Side-chain edits in a minibinder against a DUF3958 domain-containing protein

The surface covered by the binder was a long helical face of a DUF3958 domain-containing protein from Carnobacterium divergens. It ran from an acidic patch at one end, through a stretch of aromatic and aliphatic side chains, to a loop and a nearby tryptophan at the other. The 94-residue binder lay against it with its second and third helices. All structures and outcomes described here are model-based predictions, and none has been tested experimentally.

Target sequence: MDNIEYKNKYKQLEEQYYQEKRDIQRQQKKLDEQVVQFRRETNQLVDKVMYLTKNDDWNKQQFYRNMEESEVSIRQEGRRYSQQLEEEEEQLTKSYRKDLENLDEQRQAQR

Starting binder sequence: MSEAERMLERVKELAKKVPNLSDEDRKILAGLIDLLKKRFENLEEEEEEVEEEEEEGEETDSTKRNKGLFETKKKVLMINMDPILKFLAEYLEQ

The two are predicted to dock like this:
């Protein structure tokens, strides 16, 4: 493998790695934005429910408790997917390092 | 149909039959039902877009992530809608 071929393949691997890394980071940001927007929409719905039922002596404590449990579950789902994206980034980095090592071996094998 | 979608349909039917709501409260309830319905409709539209993307292209890491993000959004929506719809159904049945 000549020096020009090595540099081109290196650049290709590097560009691919950073493109995928940016995509993962973009997905993390999208997830965070979804959770924020979802909480805002949920608060609007809860406000309407509370206004509709304002004159009724109904067990609103259980409703609030159920909504709090829902919030905990939603945070867990968000964290689960965020951790999955973190694992994907770790695997991406490992694959990139392996690809660079293989490319360097190919370079060193030429005379 | 999901359990949350079935519950929404039940809430809509109960709303038609409730005898003791003022005109103002009926308007609020109708608006609330429309908001809940729109959340499901928006999710269905997004699901169709994700499914079309999978059919049209070869599956890549990026398309898998888009699907994963959508599935997370769908699960979160169902978790959140369940207590709201349950509360409304119980309120309207009293």
């Amino acid at each position: 493998m000549d020096n020009i071929e090595y540099k081109n393949k290196y650049k290709q691997l590097e560009e691919q790695y950073y493109q995928e890394k940016r995509d993962i980071q973009r997905q993390q940001k999208k997830l965070d934005e979804q959770v924020v927007q979802f909480r805002r929409e949920t608060n609007q719905l809860v406000d309407k429910v509370m206004y509709l039922t304002k004159n009724d002596d109904w067990n609103k404590q259980q409703f609030y408790r159920n909504m709090e449990e829902s919030e905990v579950s939603i945070r867990q789902e968000g964290r689960r997917y965020s951790q999955q994206l973190e694992e994907e980034e770790e695997q991406l980095t490992k694959s990139y390092r392996k690809d660079l090592e293989n490319l360097d071996e190919q370079r060193q094998a030429q005379r | 149909m999901s359990e949350a979608e079935r519950m929404l349909e039940r809430v809509k039917e109960l709303a038609k039959k409730v005898p003791n709501l003022s005109d103002e409260d009926r308007k609020i309830l109708a608006g609330l039902i429309d908001l809940l319905k729109k959340r499901f409709e928006n999710l269905e539209e997004e699901e169709e877009e994700v499914e079309e993307e999978e059919e049209e292209g070869e599956e890549t890491d990026s398309t898998k992530r888009n699907k994963g993000l959508f599935e997370t959004k769908k699960k979160v929506l169902m978790i959140n809608m369940d207590p709201i719809l349950k509360f409304l159904a119980e309120y309207l049945e009293q």

Each mutant was compared with the reference, meaning the best design up to that point, initially the starting binder. Edited residues always belong to the binder, and the residues they contact belong to the target.

1. L32->I and L69->V were made together. L32 had rested on target L45, K48 and V49, and L69 on K30, L31, Q34 and Y81. The mutant was predicted to bind better and became the reference. I32 exchanged L45 for L52, while V69 lay against Q27, K30 and Y81, and binder T72 now reached target L31. These β-branched side chains may have let the helices seat more closely, although neither edit was tested alone.

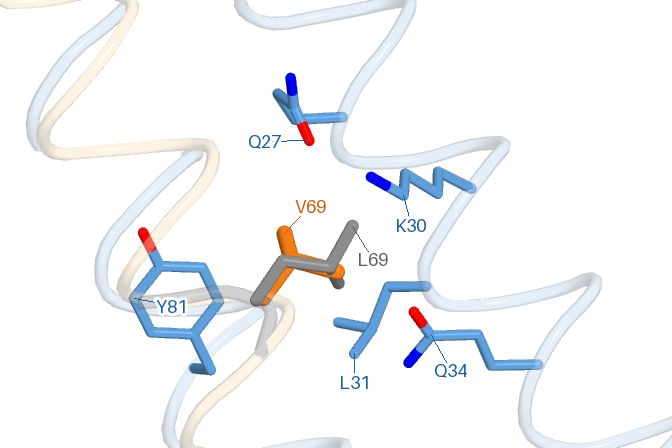
L69->V beside target Q27, K30, L31, Q34 and Y81, with the old side chain in gray, the new one in orange and target residues in blue. Here and below, any dashes link polar atoms that lie close in one sampled model; some don't hold up in repeat predictions, and the text doesn't count them.

2. This mutant combined L29->F, L36->H, R65->N and L77->W. The leucines had touched target L52, L45 and F38, respectively, and R65 had formed salt bridges with E20, D23 and E88. It was predicted to bind far worse, and no reliable bound arrangement emerged. Removing the charge that faced the acidic patch was a plausible cause, as was crowding by the new rings.

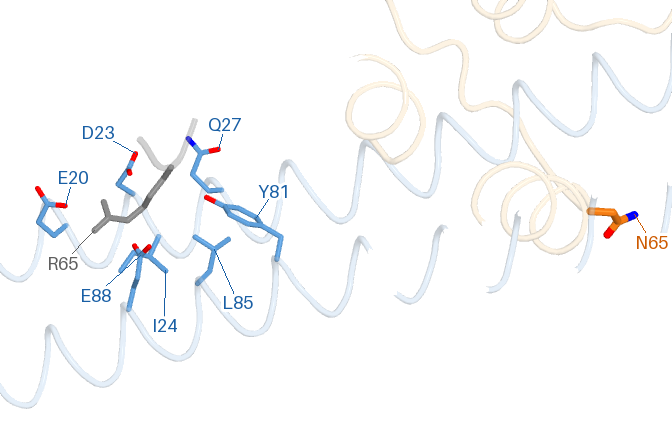
R65->N, laid onto the reference pose, with target E20, D23, I24, Q27, Y81, L85 and E88.

3. The edits were R39->M, N66->Q, L88->A and E90->D. R39 had paired with target E41 and hydrogen-bonded to T42 and the F38 backbone; N66 had bonded to K30, L88 had touched V49, and E90 had touched W58. Together they were predicted to be very harmful. M39, A88 and D90 held no stable contact, and Q66 only grazed Q27. Methionine cannot replace arginine's polar bonds, and the shortened side chains probably added to the loss.

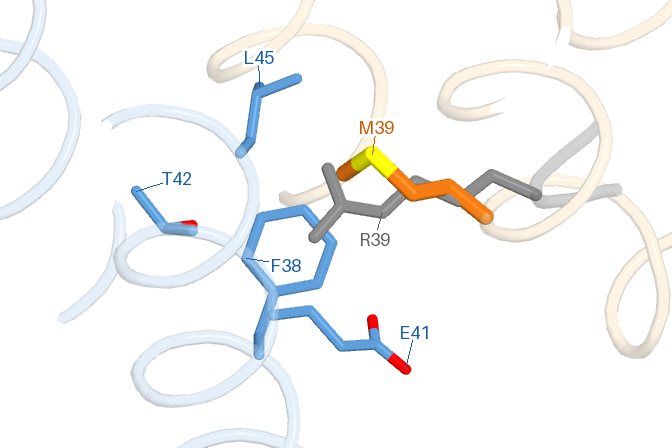
R39->M with target F38, E41, T42 and L45.

4. I32->M altered a residue lying on target K48, V49 and L52, and R65->Y altered the partner of the acidic patch. Much worse binding was predicted. M32 touched L45 and K48. Y65 hydrogen-bonded to E20 and still lay against I24 and L85, but the salt bridges were gone, suggesting that a neutral ring was a poor substitute for a positive charge among carboxylates.

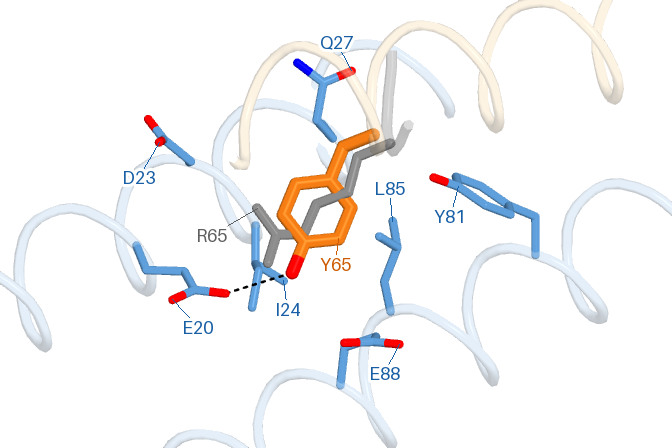
R65->Y with target E20, D23, I24, Q27, Y81, L85 and E88.

5. I28->V, L36->P, R65->H and E90->R were introduced at once. I28 had covered target Y51 and L52, L36 had met L45, R65 had bridged the acidic patch, and E90 had leaned on W58. The mutant was predicted to bind far worse. V28 kept its partners and added K48, but P36 lost L45, R90 merely brushed N66, and H65 offered a hydrogen bond to E88 in place of salt bridges. A proline within the second helix and the lost charge were the likeliest causes.

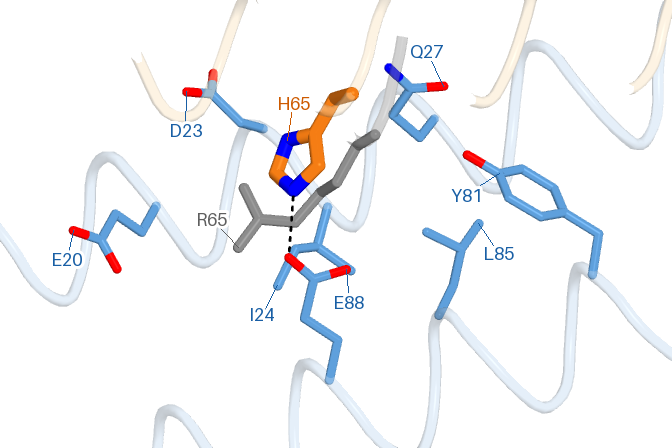
R65->H with target E20, D23, I24, Q27, Y81, L85 and E88.

6. The next mutant carried V69->S, V76->N, N80->P and Q94->L. V69 had contacted target Q27, K30 and Y81, V76 and N80 had shared F38 and I74, N80 had also bonded to T42, and Q94 had touched W58. The set was predicted to be very harmful, and the binder could not be placed with confidence. Polar replacements for the valines presumably weakened nonpolar packing, while proline may have distorted the third helix.

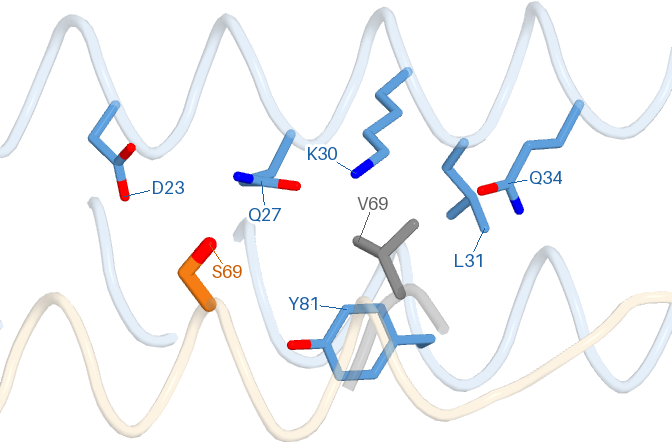
V69->S, laid onto the reference pose, with target D23, Q27, K30, L31, Q34 and Y81.

7. I32->F enlarged the side chain on target K48, V49 and L52, while F87->V shrank the one among V49, M50, T53, W58 and F63. This pair was predicted to bind much worse. F32 moved from L52 to L45, and V87 no longer reached M50 or T53. Valine probably underfilled this broad hydrophobic site, though the ring at binder position 32 could also have interfered.

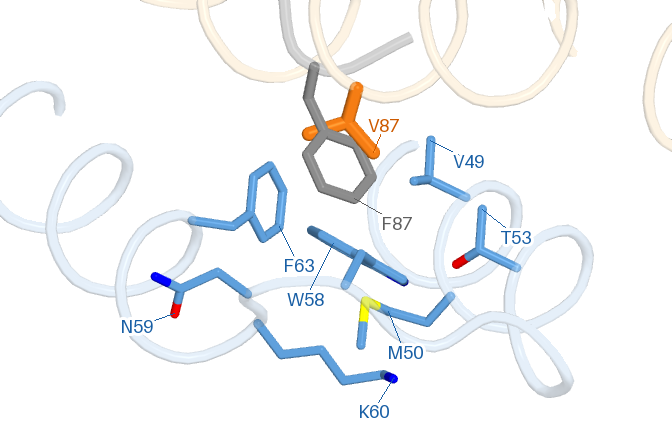
F87->V with target V49, M50, T53, W58, N59, K60 and F63.

8. I28->V was paired with I79->A, trimming residues that had touched target Y51 and L52, and S70 and S73, respectively. The mutant was predicted to bind worse. V28 retained its contacts and gained K48, whereas A79 scarcely reached either serine. The loss of bulk at binder position 79 was therefore the more likely explanation.

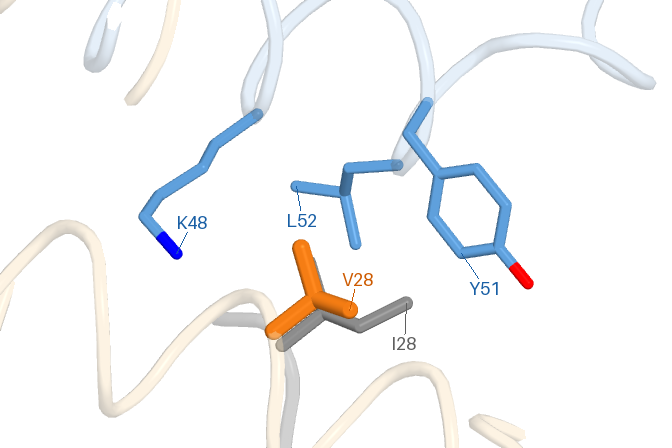
I28->V with target K48, Y51 and L52.

9. L29->Y, R39->Q, N80->T and Q94->D were combined. L29 had touched target L52, R39 had paired with E41, N80 had bonded to T42, and Q94 had met W58. The prediction was for far worse binding. Y29 kept L52 and T80 kept its packing, but T80 made no hydrogen bond to T42, Q39 hardly reached E41, and D94 had no lasting contact. The lost polar bonds around target E41 and T42 may have mattered most.

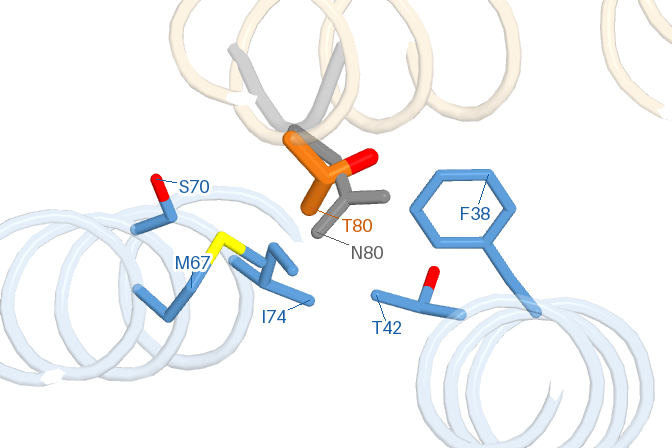
N80->T with target F38, T42, M67, S70 and I74.

10. N80->H and Y91->K changed residues that had hydrogen-bonded to target T42 and D56, respectively; Y91 had also covered L52 and T53. The edits were predicted to be very harmful. H80 preserved the asparagine's contacts, and K91 formed a salt bridge with D56 but left L52. Loss of the aromatic ring or a tight fit for histidine may have contributed, but the contacts did not readily explain so large an effect.

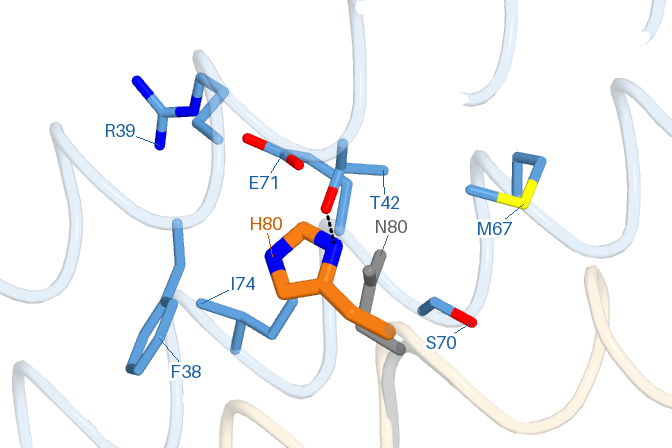
N80->H with target F38, R39, T42, M67, S70, E71 and I74.

11. This mutant contained I28->V, T72->V, V76->M and E90->H. I28 had lain on target Y51 and L52, T72 on L31, V76 on F38 and I74, and E90 on W58. The combination was predicted to be helpful, and all its edits passed into the new reference. V28 and H90 kept the same partners, V72 added Y81, and M76 extended to Q34 and V35. Fuller nonpolar packing along the middle of the target face was a reasonable explanation, though no single edit could be credited.

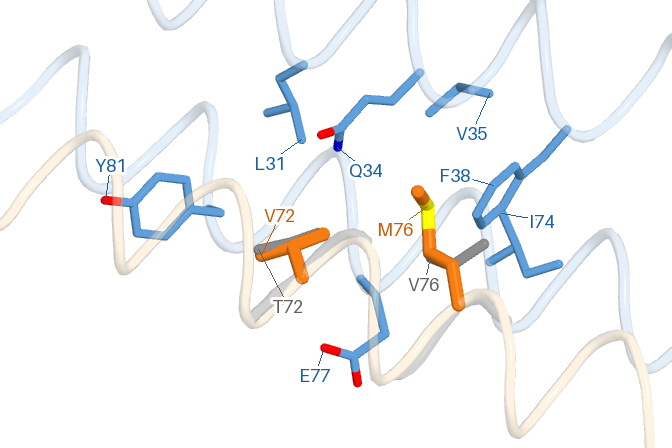
V76->M and T72->V with target L31, Q34, V35, F38, I74, E77 and Y81.

12. D25->S, V28->A, I32->P and R65->K were made together. D25 had paired with target K54, V28 and I32 had packed around L52, and R65 had engaged the acidic patch. The mutant was predicted to bind far worse and gave no dependable complex. Lysine kept the positive charge, but its effect could not be separated from the trimmed side chains and the proline, which probably disrupted the second helix.

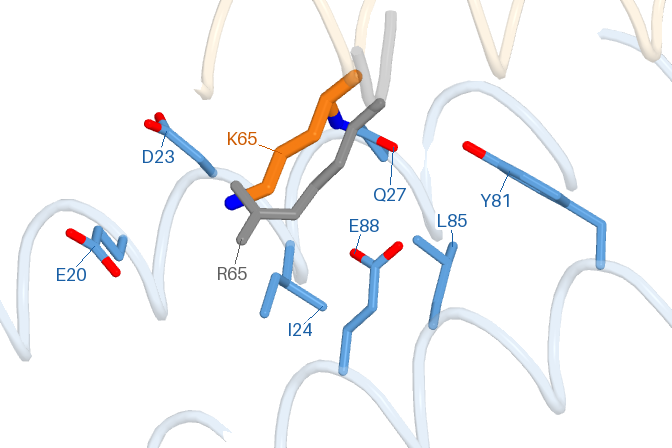
R65->K with target E20, D23, I24, Q27, Y81, L85 and E88.

13. I84->V and Y91->F each removed one small group. I84 had touched target L45, F63 and M67, and Y91 had covered L52 and T53 while bonding to the L52 backbone. The pair was predicted to be harmful. V84 reached only M67, and F91 kept its packing without the hydrogen bond. Either the missing methyl or the missing hydroxyl could have been responsible.

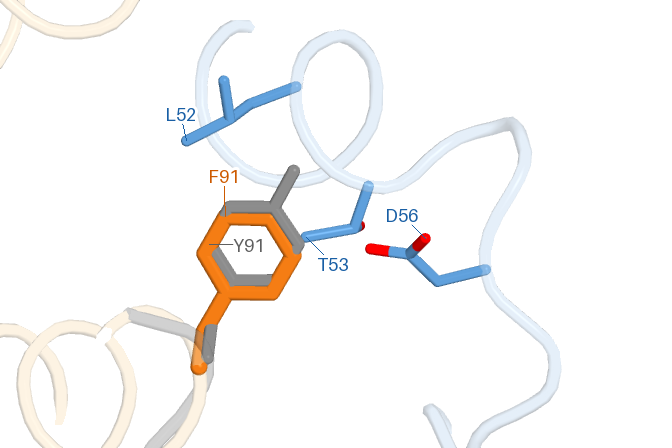
Y91->F with target L52, T53 and D56.

14. The edits were M76->F, I79->S, F87->H and H90->L. M76 had spanned target Q34, V35, F38 and I74; I79 had met S70, S73 and I74; F87 had sat among V49, M50, K60 and F63; and H90 had touched W58. Binding was predicted to be much worse. F76 shifted toward T42 and S70, H87 touched only W58, and S79 and L90 had no stable partners. Polar replacements at binder positions 79 and 87 likely gave up much of the third helix's hydrophobic contact.

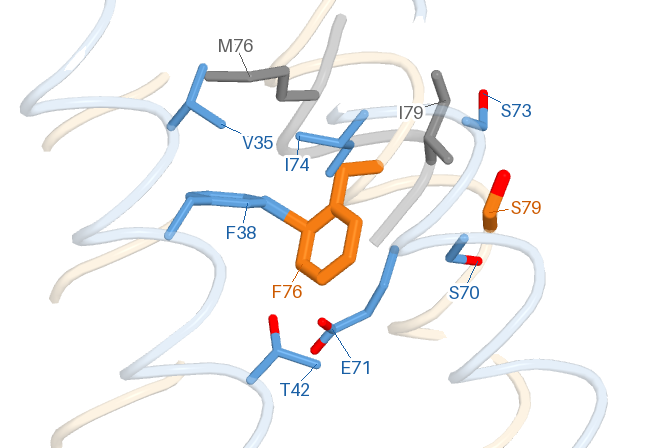
M76->F and I79->S with target V35, F38, T42, S70, E71, S73 and I74.

15. R39->K replaced the residue bonded to target F38, E41 and T42, and V72->I enlarged the one on L31 and Y81. These edits were predicted to be harmless but brought no gain, so the reference stood. I72 kept the same partners, and K39 retained only the salt bridge with E41. That charge pair, absent with methionine or glutamine, appeared to matter more than arginine's other bonds.

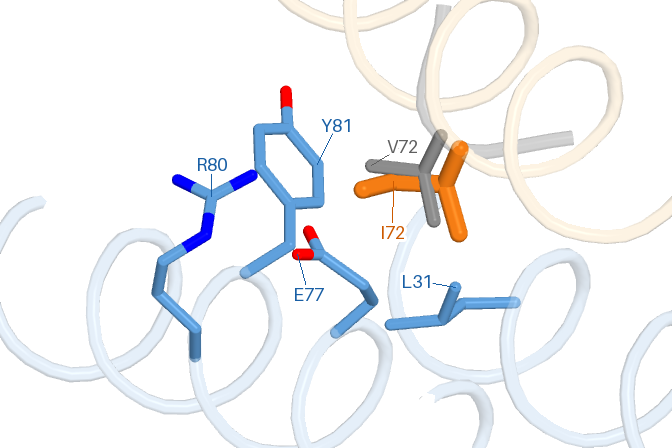
V72->I with target L31, E77, R80 and Y81.

16. E24->Q, N80->K, H90->F and Q94->N came next. E24 had hydrogen-bonded to target Y51 and N80 to T42, while H90 and, marginally, Q94 had touched W58. The mutant was predicted to bind worse. K80 gained a salt bridge with E41 but lost I74 and the T42 bond, Q24 only skimmed Y51, and neither F90 nor N94 held W58. The new charge pair apparently did not offset these losses.

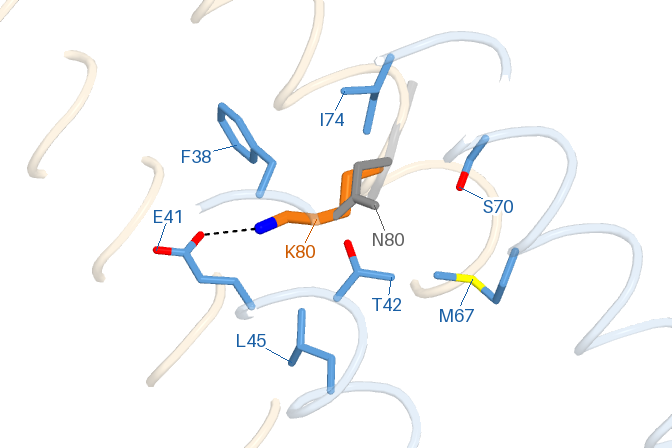
N80->K with target F38, E41, T42, L45, M67, S70 and I74.

17. R39->K, at the partner of target E41, was combined with N66->K, at a residue hydrogen-bonded to K30. The mutant was predicted to bind about as well as the reference and was not adopted. K39 again kept the salt bridge, and K66 made only glancing contact with Q27. The bond to target K30 thus seemed dispensable.

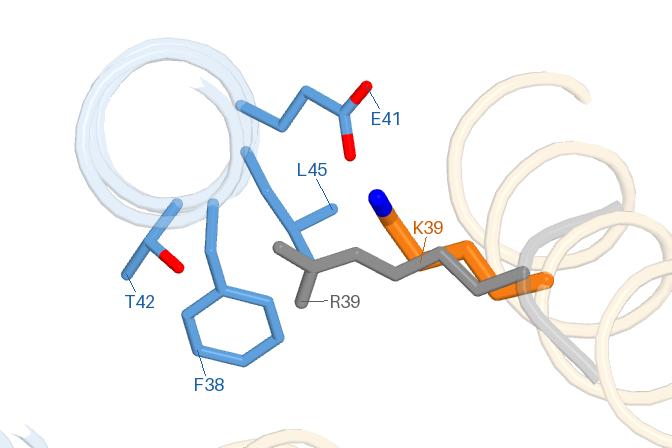
R39->K with target F38, E41, T42 and L45.

18. N66->K was paired with I79->Y. N66 had bonded to target K30, and I79 had lain along S70, S73 and I74. The edits were predicted to be harmless, with no advantage over the reference. K66 again grazed Q27, while Y79 kept the backbone hydrogen bond to S70 and packed against S73, I74 and E77. Given the alanine and serine mutants, this site seemed to need bulk more than a particular shape.

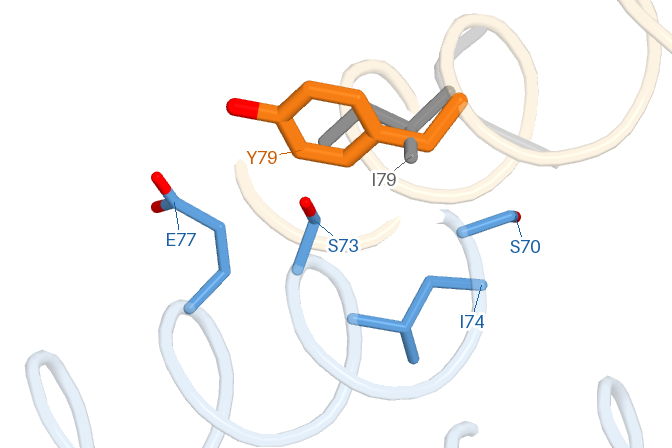
I79->Y with target S70, S73, I74 and E77.

The best design overall was mutant 11, which carried I28->V, L32->I, L69->V, T72->V, V76->M and E90->H. It was predicted to bind better than the starting binder, with a confidently modelled interface.

Final binder sequence: MSEAERMLERVKELAKKVPNLSDEDRKVLAGIIDLLKKRFENLEEEEEEVEEEEEEGEETDSTKRNKGVFEVKKKMLMINMDPILKFLAHYLEQ

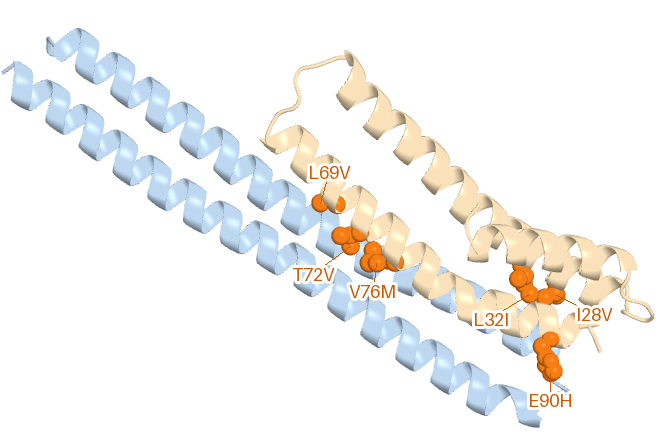
The final complex, with the target in pale blue, the binder in pale orange and side chains that differ from the start as orange spheres.

Because edits always came in groups, the preferences at individual positions remained inferences. The predictions favored a continuous nonpolar strip on the binder: compact branched residues at 28 and 32 around target V49, Y51 and L52; valine at 69 and valine or isoleucine at 72 near target Y81; and methionine at 76 across target V35, F38 and I74. They also favored a bulky residue at binder position 79, isoleucine at 84 and phenylalanine at 87 near target F63, and tyrosine at 91 beside target L52.

Among polar contacts, the predictions favored binder R65 at target E20, D23 and E88, arginine or lysine at binder position 39 opposite target E41, and binder N80 at target T42, while binder position 66 tolerated lysine. They disfavored prolines within the contact helices, neutral residues at binder positions 39 and 65, and small or polar replacements that left the target's hydrophobic face uncovered.